A nanobody against an archaeal peptidase A2 domain

The starting design was a nanobody modelled against a short helix and the neighbouring strands of its target, a peptidase A2 domain-containing protein from unclassified Euryarchaeota. Both the structures and the binding outcomes judged from them were computed, not measured.

Target sequence: MGKVYTRVRVEGPRGSVELDRVLVDTGATHSMIERGIADDLGIQPERRMQFAVVGGTIEFPVGLALLEIEDRRFRLPVVLGDHNLIGLTTLETLGFGVDSVRKRLVPVRGILFPALHRESTPAAV

Starting nanobody: QVQLVESGGGLVQAGGTLKLSCAASGSTSGIDSMAWYRQAPGKQRELVASILSSGLIVYADSVKGRFTISKDNAENTLYLRMNSLKPEDTAVYYCKAASFDPFYTYRYWGQGTQVTVSS

Modelled complex:
């Protein structure tokens, strides 16, 4: 079965938190952050996104969060929902593959990683 | 229709301990998360610690290992035990509760309780 978990730092306008054990789900296009965490960090819904489910579609709010895994970081859309997971788009943007046998993330080698340049936060205003 | 009342603030010397309480009343069954925030003079209100309906607890980095959030569900009371207090912890501490509709967030705030840590 080989479930993979990772530590993720989530940052918004009002602060950041570290989530120690977040499921990696390559079957999900986008990462999801719990509504309570997003609200605590000032991550607001910016749009709605529809997802196919058995019997129709469901809509979730989507916000922007700065996501960091193993010192690779990028600002990405996240679904604001019921639980936390890391989806495929986050892995690809940060340059990770999944090793299901060793149950861990592995860096992608020889590819320029967009998140390797660190933009310092402009300071809280 | 949720009311939050904080208590337990005060003056304490550095290295000391305080325990804050936040009593929730009203329509408390709809609350999805509760949290402690703080605001120092001239600064933005910031998250200190949060308890989510999933049971997940999160802390700001600046307080990890020193502060403990807990909730007594029978009393609808949120607690923050603050150990090893530092002068930079001086702030007004606020209790927050949130309820989520699909696209709306309802937020409830207490009046705040002052914590002052003397050097």
């Amino acid at each position: 079965m080989g479930k993979v978990y990772t530590r993720v730092r989530v940052e918004g306008p009002r602060g950041s938190v570290e989530l120690d054990r977040v499921l990696v789900d390559t079957g999900a296009t986008h990462s999801m952050i719990e509504r309570g965490i997003a609200d605590d960090l000032g991550i607001q819904p910016e749009r709605r996104m529809q997802f196919a489910v058995v019997g129709g579609t469901i809509e979730f709010p989507v916000g922007l969060a700065l996501l960091e895994i193993e010192d690779r970081r990028f600002r990405l859309p996240v679904v604001l929902g019921d639980h936390n997971l890391i989806g495929l788009t986050t892995l690809e943007t940060l340059g990770f593959g999944v090793d299901s046998v060793r149950k861990r993330l592995v860096p992608v080698r020889g590819i320029l990683f967009p998140a390797l340049h660190r933009e310092s936060t402009p300071a809280a205003v | 229709q949720v009311q939050l009342v904080e208590s337990g603030g005060g003056l304490v010397q550095a290295g000391g301990t305080l325990k804050l309480s936040c009593a929730a009343s009203g329509s408390t069954s709809g609350i999805d998360s509760m949290a402690w925030y703080r605001q120092a003079p001239g600064k933005q209100r910031e998250l200190v610690a949060s308890i989510l309906s999933s049971g997940l607890i999160v802390y700001a980095d600046s307080v990890k290992g020193r502060f403990t959030i807990s909730k007594d569900n029978a009393e609808n009371t949120l607690y923050l035990r603050m150990n090893s207090l530092k002068p930079e912890d001086t702030a007004v501490y606020y209790c927050k509760a949130a309820s989520f509709d699909p696209f709306y967030t309802y937020r409830y705030w207490g009046q705040g309780t002052q914590v002052t840590v003397s050097s």

Residues are numbered sequentially along each chain, not by an antibody scheme. The target helix presented two acids, Asp39 and Asp40. The binder's Lys96 formed salt bridges with both, its Arg107 paired with Asp39, and its Tyr37 and Ser50 hydrogen-bonded to Asp40. The binder's CDR3 loop lay around target Arg35, while CDR2 covered target Val17, Glu34, Gly36 and Ile37.

The first round introduced S50R/F100Q/F103W, and the variant was predicted to bind far less strongly than the starting design. Besides the Ser50 hydrogen bond, the mutations touched two CDR3 packing sites: Phe100 on target Arg35, Gly36 and Asp39, and Phe103 on target Arg48 and residues 59 to 61. The variant could not be placed reliably, so its contacts were unknown, and the starting design was kept.

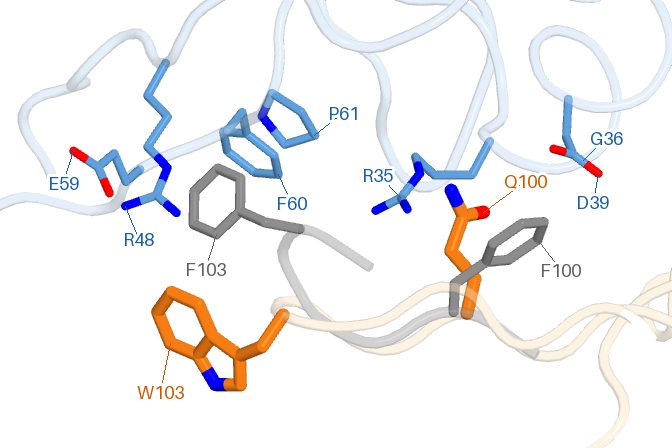
F103W and F100Q laid onto the earlier pose near target Arg35, Asp39 and Phe60, with old side chains gray, new ones orange and target residues blue. Throughout, dashed lines are the polar contacts of just the one model drawn; the discussion ignores those that don't recur across predictions.

The S33T/S54K variant of round two probably bound more strongly, according to the prediction. In CDR1, Thr33 brushed target Gly36 and Asp40, where serine had brushed only Gly36. In CDR2, Lys54 gave up the serine's hydrogen bond to target Glu34 and found no steady partner. These contacts did not explain the gain, though added positive charge might suit an acidic surface. Both mutations were carried forward.

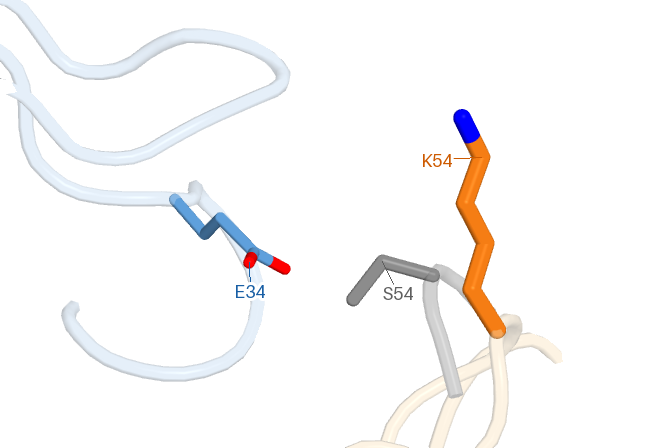
S54K beside target Glu34.

With F100I/T105V installed in round three, the nanobody was expected to be a far inferior binder to the best design so far. Ile100 packed only on target Arg35, losing the ring's contacts with Gly36 and Asp39. Val105 packed on Arg35 and Asp39 but could not make threonine's hydrogen bond to Arg35, and the binder's Asp101 lost its backbone bond to that arginine. A looser hold on the helix was the likely cost, and the pair was dropped.

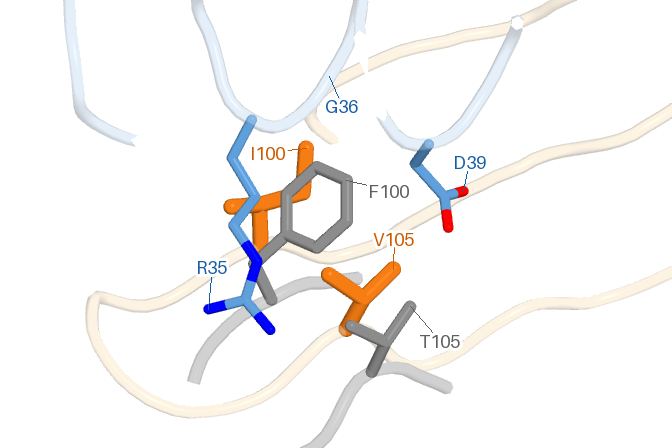
F100I and T105V with target Arg35, Gly36 and Asp39.

Round four assessed Y59R/F100Y/D101N, and predicted binding fell far below that of the best design so far. Tyr100 kept the ring's packing and added a hydrogen bond to target Asp39. Asn101 kept the backbone bond to target Arg35, and the binder's Pro102 gained one to target Arg48. In CDR2, Arg59 lost only the tyrosine's light touch on target Ser16 and Val17. The contacts left the decline unexplained, a reminder that extra hydrogen bonds need not improve an interface.

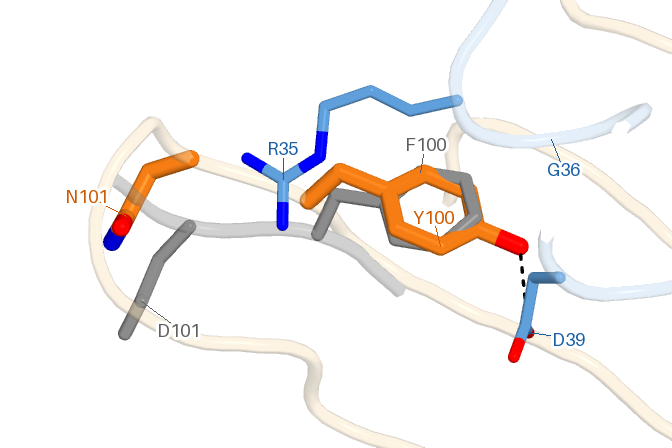
F100Y and D101N with target Arg35, Gly36 and Asp39.

The L56H/F100T variant of round five was also likely to bind much less strongly, and its modelled position was uncertain. Leu56 in CDR2 had only grazed target Glu34, Ile37 and Asn84, whereas Phe100 had rested on the helix. A small, polar threonine probably could not cover the same surface, although the histidine may have contributed too.

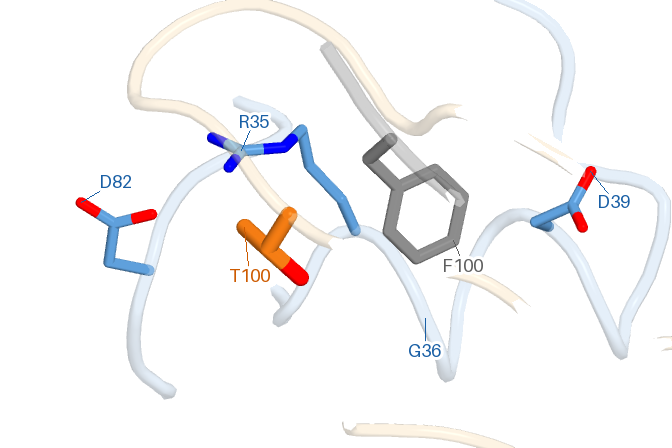
F100T with target Arg35, Gly36, Asp39 and Asp82.

Round six installed T33S/D101E/T105K, giving a much poorer predicted binder. Thr33 had lightly touched the helix, and Asp101 and Thr105 had both hydrogen-bonded to target Arg35. Lysine at 105 could have put like charges close together, but no dependable pose emerged to support that inference.

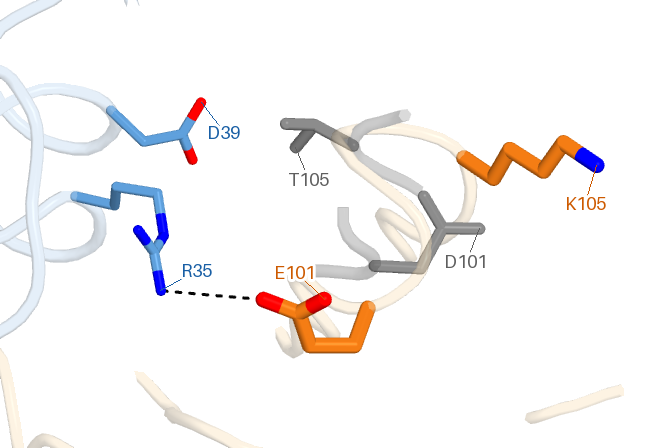
D101E and T105K with target Arg35 and Asp39.

For F100Q/R107M in round seven, computed binding was far weaker than for the best design so far, and the model found no convincing placement. Both original CDR3 residues had met target Asp39, Phe100 by packing and Arg107 through a salt bridge. Glutamine has no ring and methionine no charge, so both interactions were plausibly compromised.

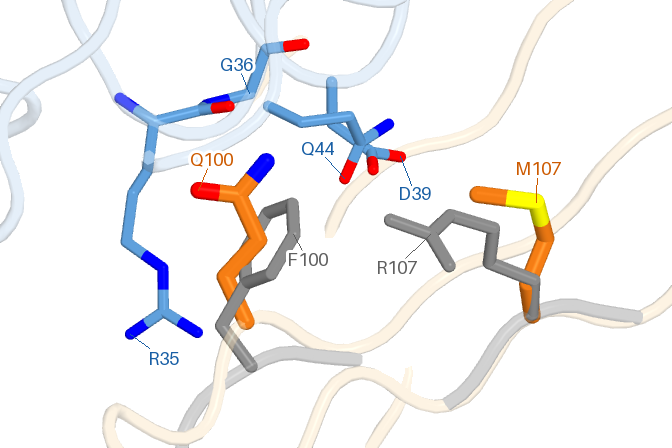
F100Q and R107M laid onto the earlier pose near target Arg35, Gly36, Asp39 and Gln44.

The L52N/F100D variant of round eight probably bound much less strongly as well, by prediction, and its pose was unresolved. Leu52 in CDR2 had packed on target Glu34, Gly36 and Ile37, sharing Gly36 with Phe100. Glycine leaves a flat patch on a helix that nonpolar side chains can cover closely. Two polar replacements presumably suited it poorly, especially an acid near target Asp39.

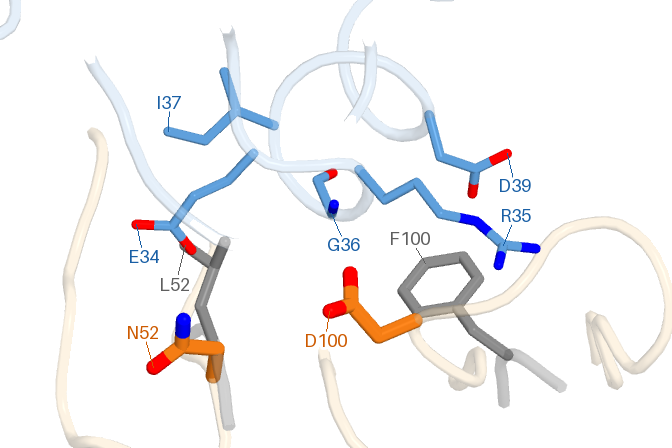
F100D and L52N laid onto the earlier pose near target residues Glu34 to Ile37 and Asp39.

With V58W/A98E in round nine, the nanobody was modelled as a far inferior binder, without a trustworthy pose. Val58 in CDR2 had packed on target Val17, and Ala98 in CDR3 had just reached target Asp39. Tryptophan may have been too bulky, or glutamate may have been repelled by the aspartate.

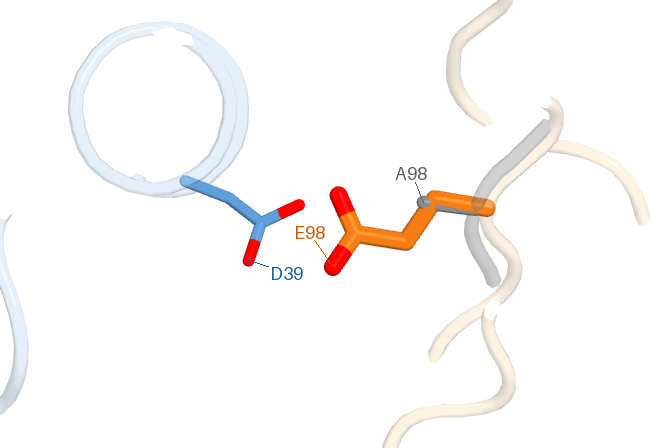
A98E laid onto the earlier pose beside target Asp39.

Round ten tested S50R/L52I/F100L, for which predicted binding was again far weaker. Arginine might seem a natural partner for target Asp40, but it needs much more room than the serine that had bonded there. The other two mutations kept nonpolar character while reshaping the cover over target Gly36. With no reliable pose, the causes could not be separated, and the round-two design remained the best so far.

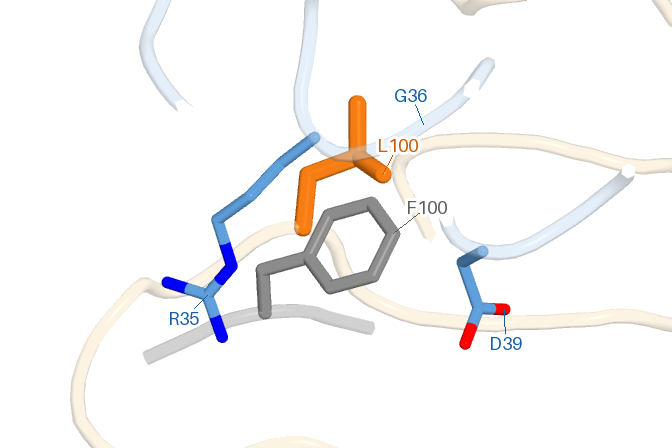
F100L laid onto the earlier pose near target Arg35, Gly36 and Asp39.

The V58L/D101R/T105V variant of round eleven was predicted to bind more strongly. The longer Leu58 kept the contact with target Val17 and also reached Ile37, linking nonpolar residues on a strand and the helix. Arg101 retained the bond to target Arg35, which used the binder's backbone and so needed no acidic side chain. Val105 lost threonine's hydrogen bond and only skimmed target Arg35 and Asp39, evidently a tolerable change in this combination. Better packing and a more positive charge were both plausible contributors, and all three mutations were carried forward.

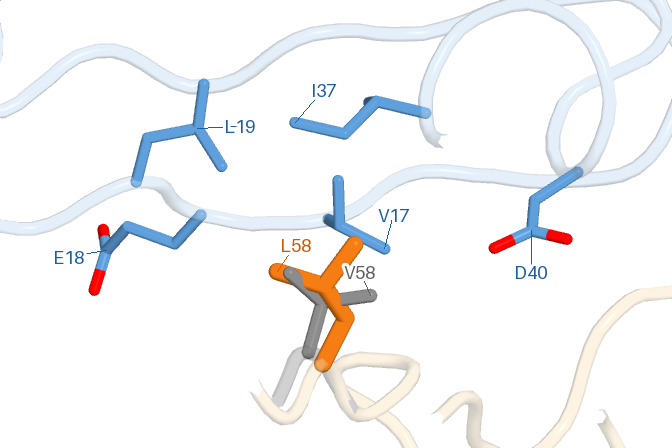
V58L with target Val17, Glu18, Leu19, Ile37 and Asp40.

With P102G/Y106D added in round twelve, the nanobody was expected to be a roughly equivalent binder. Gly102 made a backbone hydrogen bond to target Arg35, which proline had only brushed, while the binder's Arg101 lost its own and Phe103 gained packing on target Pro61. Neither residue at 106 held a steady contact. The loop seemed to have traded one bond for another, and the mutations were not kept.

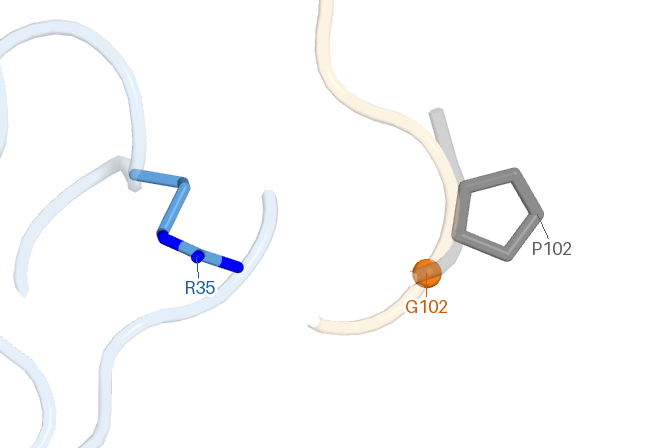
P102G beside target Arg35.

Round thirteen assessed L58I/R101L, and the variant was predicted to bind far less strongly than the best design so far. Ile58 still packed on target Val17 and Ile37, and Leu101 still made the backbone bond to target Arg35. The contacts thus offered no explanation, though the altered branching or the lost charge could have mattered.

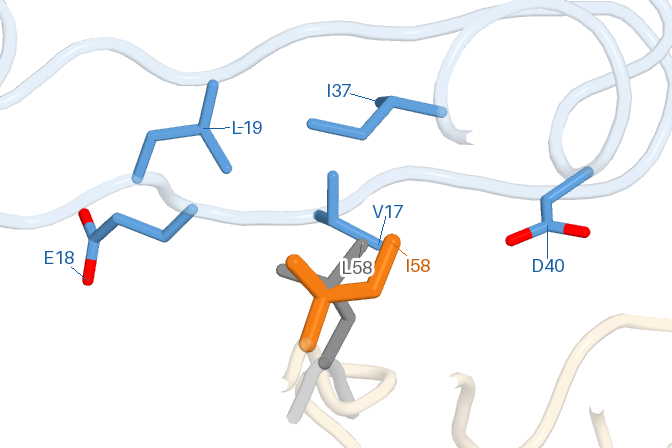
L58I with target Val17, Glu18, Leu19, Ile37 and Asp40.

The L56F/R101F variant of round fourteen probably bound much less strongly, in a prediction that gave no secure placement. Leu56 had grazed target Ile37, and Arg101 had bonded to target Arg35 through its backbone. Neither position had made a substantial packing contact, so the new rings may have had no pocket to fill.

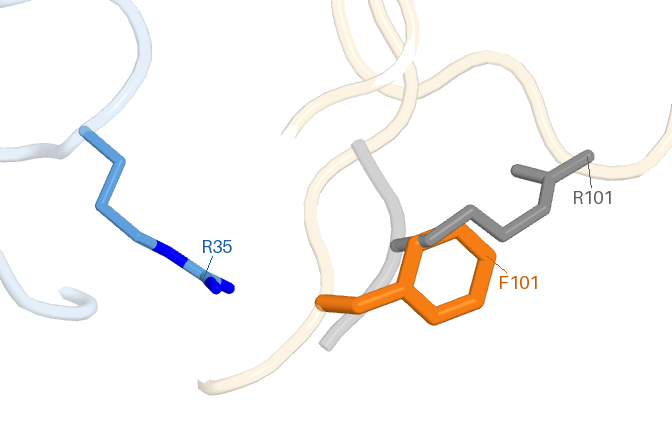
R101F beside target Arg35.

With K54L/Y59N/P102L in round fifteen, the nanobody was computed to be a much poorer binder, its orientation uncertain. In the best design so far, Lys54 had come to donate a hydrogen bond to the backbone of target Asp82, something a leucine side chain cannot do. Tyr59 and Pro102 had only lightly touched target Val17 and Arg35, respectively, but might have helped shape their loops.

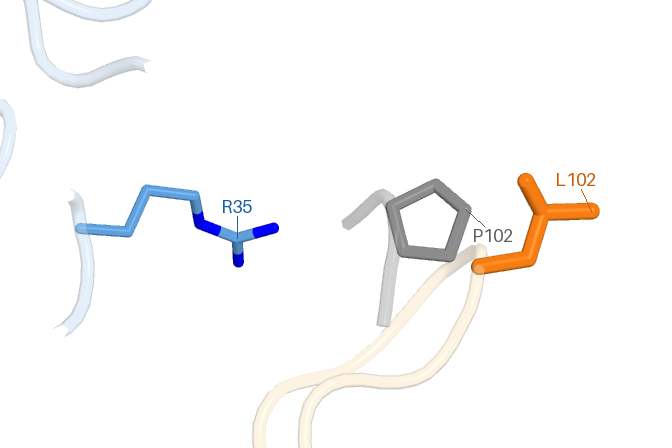
P102L laid onto the earlier pose beside target Arg35.

The best design overall came from round eleven and carried S33T/S54K/V58L/D101R/T105V. It was predicted to bind far more strongly than the start, with moderate confidence in the modelled interface.

Final nanobody: QVQLVESGGGLVQAGGTLKLSCAASGSTSGIDTMAWYRQAPGKQRELVASILSKGLILYADSVKGRFTISKDNAENTLYLRMNSLKPEDTAVYYCKAASFRPFYVYRYWGQGTQVTVSS

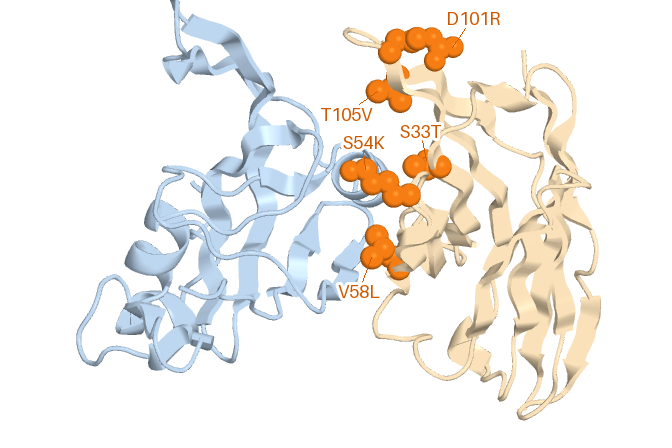
The final complex, with the target pale blue, the binder pale orange and side chains that differ from the start as orange spheres.

For this target, the predictions favored meeting the helix acids Asp39 and Asp40 with the binder's positive Lys96 and Arg107 and its hydroxyl-bearing Tyr37 and Ser50. They favored nonpolar cover over target Gly36, Ile37 and Val17 from Phe100, Leu52 and Leu58, and backbone hydrogen bonds from CDR3 to target Arg35. At the edges, binder Asp61 paired with target Arg9, and binder Lys54 reached the backbone of target Asp82. Every variant lacking Phe100 fared far worse, even with tyrosine, although that position was never changed alone. With the same caution, the predictions argued against new acids beside target Asp39, arginine at binder position 50, bulky rings at 56 or 58, and nonpolar replacements for Arg101.